# Exploring a minibinder interface on a ferritin-like protein

The starting design was an 83-residue helical minibinder aimed at a ferritin-like domain-containing protein from an Acidobacteriaceae bacterium. All structures and binding effects here were computed rather than measured, and may be mistaken.

Target sequence: MRVQSVDQLFLHGLTYVYDAEKQLTEALPKMAEAAENPQLRQAFEQHLSETKEHVGRSEEIFKRMNQQPQANPNAILKQMRQEAEQMIQNTDQGPVRDAALIVAGNQVEHFEMACWGSLRTFAKLLGKEDVADIIQKTLDEEKQADAKLTQIGEQQVNIQALHKSASASAGAR

Starting binder sequence: SDAEEAKKLIEENPYFFVYALAFVPFFAEENSDSEDLKEFFDVLKESSEGFVEIYAEDNDISEDRAKLIVSRWLDFAKKVASS

The binder sat on a largely helical surface, mainly through its second and fourth helices. Helix 2 laid Y15, F16, V18 and Y19 against target residues including L9, H12, A114, S118 and F122. Helix 4 placed W73, F76 and V80 along the target's A75–E83 and Q107–A114 stretches. From helix 3, Y55 hydrogen-bonded to target H110.

## Step 1: R65M

Binder R65, in helix 4, formed a salt bridge with target D146. Replacing it with methionine left predicted binding about the same, and the starting design was retained. M65 found no lasting contact, while binder Y19 picked up target L119. The salt bridge seemed dispensable, perhaps because water competes well for exposed charges.

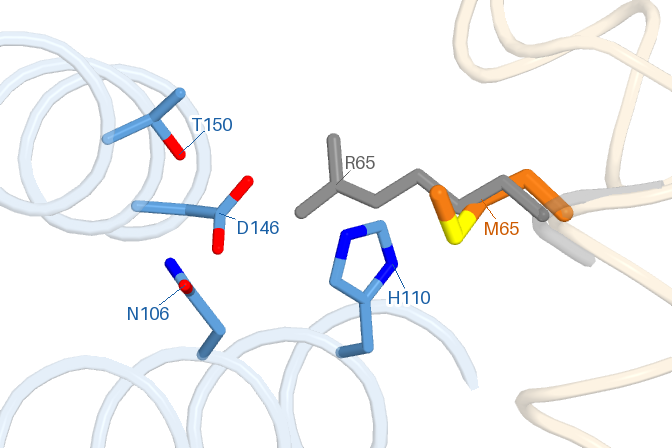
R65M near target N106, H110, D146 and T150, with the old side chain in gray, the new one in orange and target residues in blue. Dashes in these pictures mark polar contacts in a single prediction; only those that persist from model to model count as bonds in the text.

## Step 2: F23D

F23, in binder helix 2, had no consistent contact with the target. The aspartate variant was a better predicted binder and became the best design so far. D23 only grazed target H12, so contacts explained little. A small polar group may have suited this spot better than an unengaged hydrophobic ring.

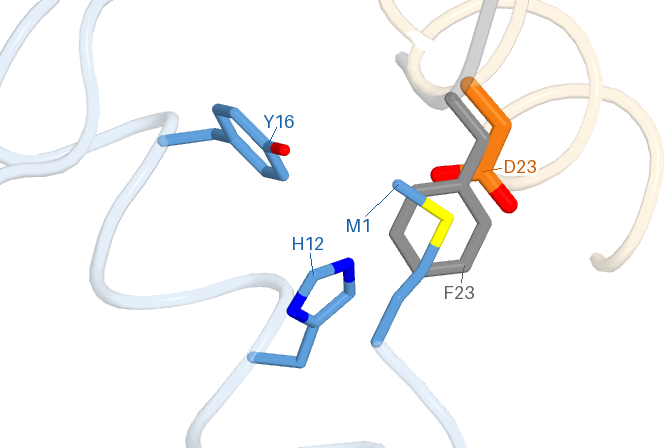
F23D with target M1, H12 and Y16.

## Step 3: A77V

Binder A77, in helix 4, lightly brushed target I76. Valine here was predicted to weaken binding and was dropped. V77 rested against that isoleucine, but binder V80 lost its own contact with it. The branched side chain may have crowded a spot that alanine already fitted.

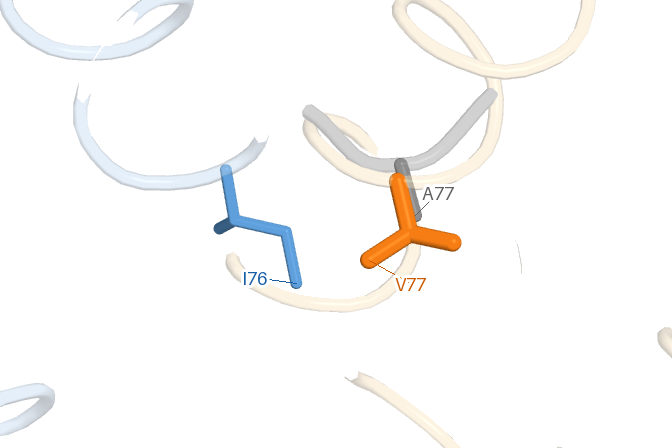
A77V beside target I76.

## Step 4: W73H

In binder helix 4, W73 spanned target H110, F111 and A114. The histidine mutation underperformed in silico and was set aside. H73 reached only F111, while binder Y19 lost its packing against target H12 and binder I61 lost target H110. A polar ring was probably a poor match for the hydrophobic surface around F111.

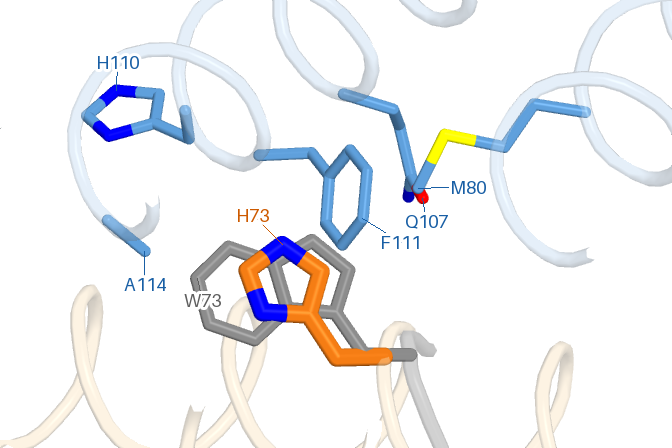
W73H among target M80, Q107, H110, F111 and A114.

## Step 5: W73L and F76I

Two aromatic residues of binder helix 4 changed together: W73, which lay on target H110, F111 and A114, and F76, which lay on target Q79, M80 and E83. The predicted effect was positive, and both mutations were carried forward.

L73 touched only target F111. The binder's new I76 met target I76, Q79 and M80, and binder K79 stopped packing against target E83. Leucine kept no more partners than histidine had, which hinted that hydrophobic character mattered more than reach. Compact aliphatic side chains may have seated the helix better, though neither mutation could be credited alone.

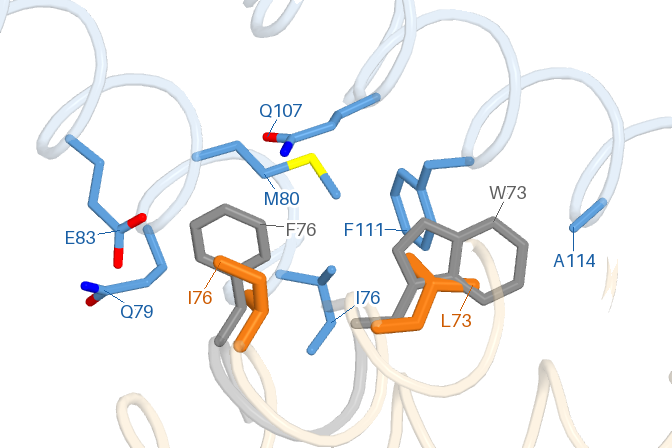
W73L and F76I with target I76, Q79, M80, E83, Q107, F111 and A114.

## Step 6: N13Y

Binder N13, in the loop before helix 2, leaned on target F122. Tyrosine made no appreciable difference to predicted binding and was not kept. Y13 lay against target L125 instead, apparently exchanging one peripheral contact for another of similar value.

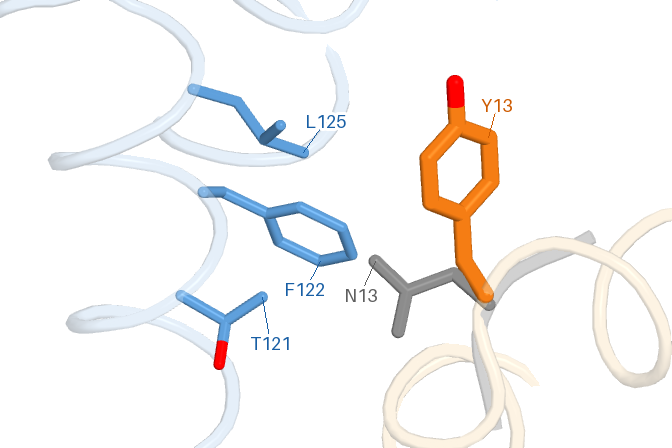
N13Y near target T121, F122 and L125.

## Step 7: Y19F

Y19, in binder helix 2, hydrogen-bonded to the backbone of target L9 and contacted target L9, H12, G13 and F122. Removing its hydroxyl was predicted to boost binding, and this variant became the best design so far.

F19 settled among target G13, Y16, V17, C115, S118 and L119. Binder L9 gained target V3 and L9, and binder N13 also reached target L9. Meanwhile, binder Y15 lost target G117, and Y55 lost its side-chain hydrogen bond and packing with target H110. Freed of a hydroxyl that needed a polar partner, the ring could probably sink into the mostly nonpolar pocket between the target's helices.

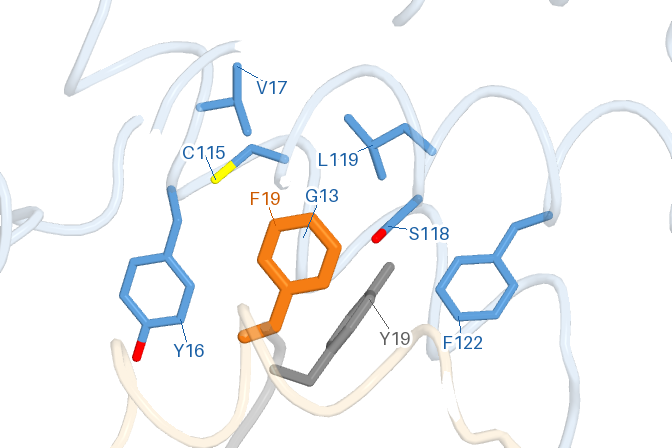
Y19F with target G13, Y16, V17, C115, S118, L119 and F122.

## Step 8: A22Q

Binder A22, in helix 2, touched target Y16 and hydrogen-bonded to it through the backbone. With glutamine, the predicted effect was neutral, so alanine stayed. Q22 contacted target Y16 and F111 and hydrogen-bonded to target N74. The backbone bond disappeared, however, as did the contacts of binder L9 and N13 with target V3 and L9. Gains and losses may have cancelled.

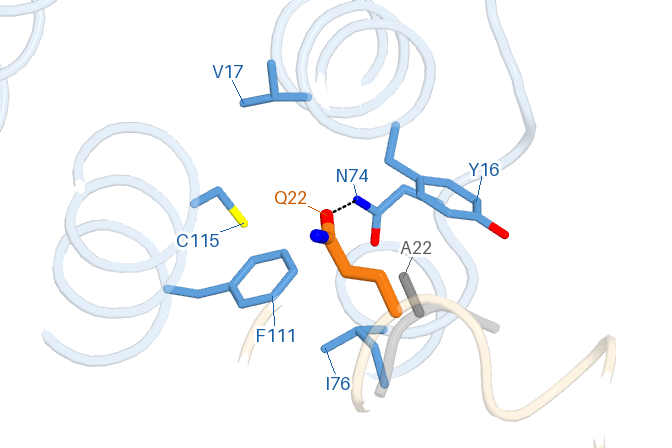
A22Q with target Y16, V17, N74, I76, F111 and C115.

## Step 9: Y15T and F16Y

In binder helix 2, Y15 covered target S118, T121 and F122 and made a backbone hydrogen bond to S118. Its neighbor F16 contacted target M1, L9 and H12. The double mutation performed about as well in silico as the best design so far and was not adopted.

T15 kept the backbone bond and added a side-chain one to S118, but gave up T121 and F122. The binder's new Y16 held target L9 and H12 without M1. Polar bonding may have offset lost packing, although the separate effects were unresolved.

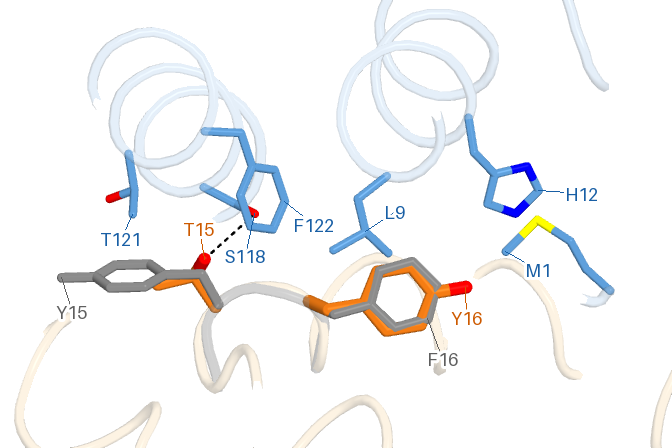
Y15T and F16Y with target M1, L9, H12, S118, T121 and F122.

## Step 10: V18F

V18, in binder helix 2, nestled against target F111, A114 and C115. The phenylalanine variant was a far poorer predicted binder and was rejected. F18 retained those partners and added S118, while binder L9 and N13 came away from target V3 and L9. The ring was probably too large for the space and disturbed how the binder sat.

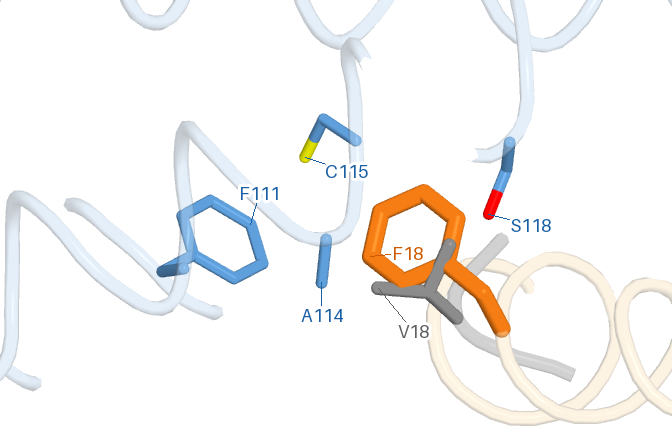
V18F against target F111, A114, C115 and S118.

## Step 11: V80I

Near the end of binder helix 4, V80 rested on target A75, I76 and Q79. Isoleucine left predicted binding essentially unchanged, and valine was retained. I80 had the same partners, though binder K79 lost its packing on target Q79. This edge position seemed to have room for an extra carbon but little use for it.

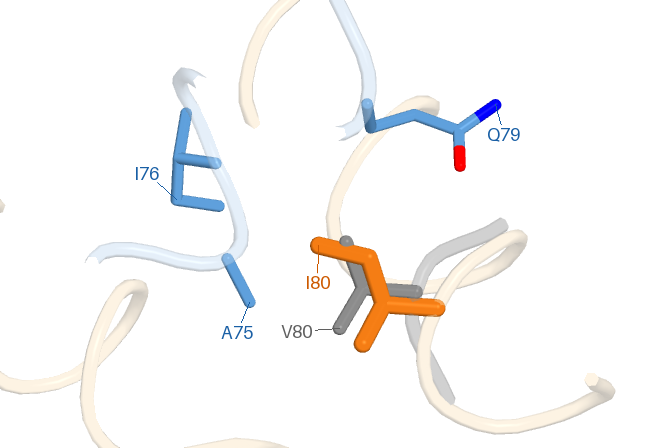
V80I beside target A75, I76 and Q79.

## Step 12: D58E and N59L

Both residues sat in binder helix 3, where D58 skimmed target K143 and N59 skimmed target M113 and K143. Together the mutations were predicted to diminish binding, and neither was kept.

E58 formed a salt bridge with target R120 and a backbone hydrogen bond to K143, and L59 lay against M113. Elsewhere, binder F16 gained target F122 and binder V80 lost target I76. These mostly favorable-looking changes did not explain the result, and neither mutation could be singled out.

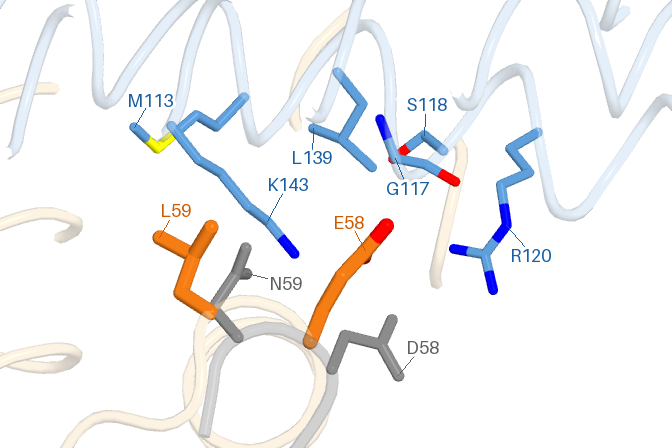
D58E and N59L with target M113, G117, S118, R120, L139 and K143.

## Step 13: A77I

Binder A77, still in only faint contact with target I76, was changed to isoleucine. The predicted effect was strongly negative, and alanine stayed. I77 pressed on target I76, and distant contacts rearranged: binder L9 and N13 lost target L9, and binder Y15 traded target T121 for G117. As with valine, added branched bulk may have wedged the helix away from its preferred position.

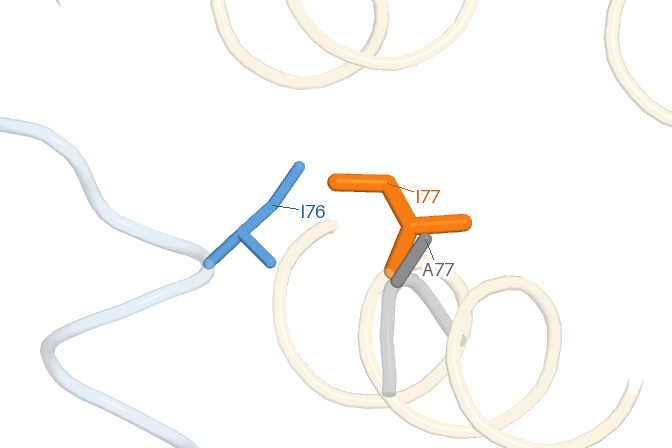
A77I beside target I76.

## Step 14: Y15T

This time binder Y15, which lay across target S118, T121 and F122, was mutated alone. Predicted binding was about the same, and the best design so far stood. T15 again bonded to S118 through both backbone and side chain, while binder N13 and F16 took up contact with target F122. Those neighbors may have compensated for the missing ring. By comparison with step 9, F16Y also appeared to have had little effect.

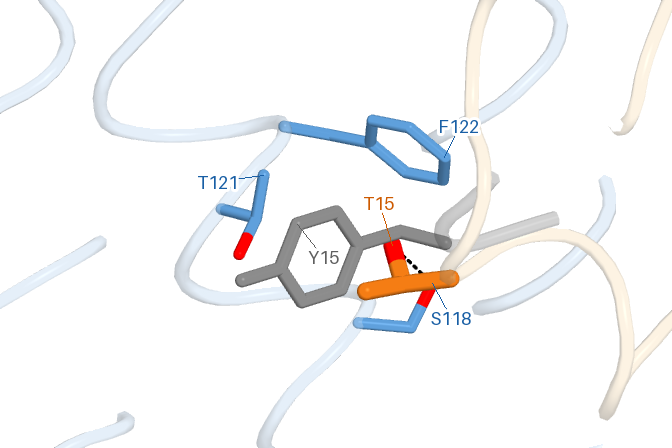
Y15T with target S118, T121 and F122.

## Step 15: K79R

K79, in binder helix 4, lay along target Q79 and formed a salt bridge with target E83. Arginine neither outperformed nor underperformed in silico and was not adopted. R79 preserved both interactions, but binder R72 lost its salt bridge to E83 and its contact with target Q107. The two arginines may have competed for the same carboxylate.

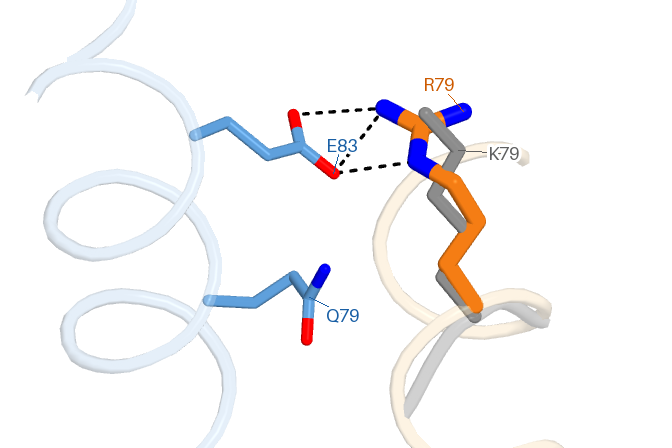
K79R with target Q79 and E83.

## The best design overall

The best design came from step 7 and carried F23D, W73L, F76I and Y19F. It was a far better predicted binder than the start, with a confidently modelled interface in which binder D23 hydrogen-bonded to target H12 and Y16.

Final binder sequence: SDAEEAKKLIEENPYFFVFALADVPFFAEENSDSEDLKEFFDVLKESSEGFVEIYAEDNDISEDRAKLIVSRLLDIAKKVASS

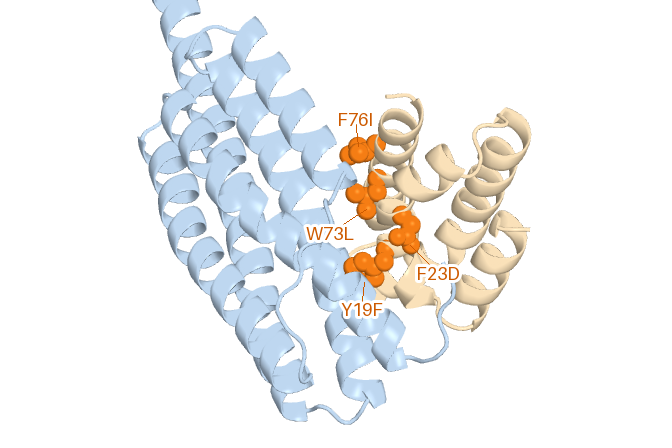
The final complex, with the target in pale blue, the binder in pale orange and side chains that differ from the start as orange spheres.

## What this target wants from a binder

The predictions favored a closely fitted hydrophobic core on binder helices 2 and 4. This meant phenylalanine at 19, in the pocket lined by target G13, V17, C115 and L119, and valine at 18 against target F111, A114 and C115. Leucine at 73 and isoleucine at 76 were favored as a pair, covering target F111, I76 and M80.

Around that core, the predictions preferred aspartate to phenylalanine at binder position 23 and accepted either lysine or arginine at 79, opposite target E83. Binder positions 13, 15, 16, 22, 65 and 80 tolerated the alternatives tried without a predicted gain.

They disfavored phenylalanine at 18, branched replacements for alanine at 77, histidine at 73, and D58E combined with N59L. Throughout, added contacts did not reliably strengthen predicted binding, and a side chain's fit to the available space appeared to matter more.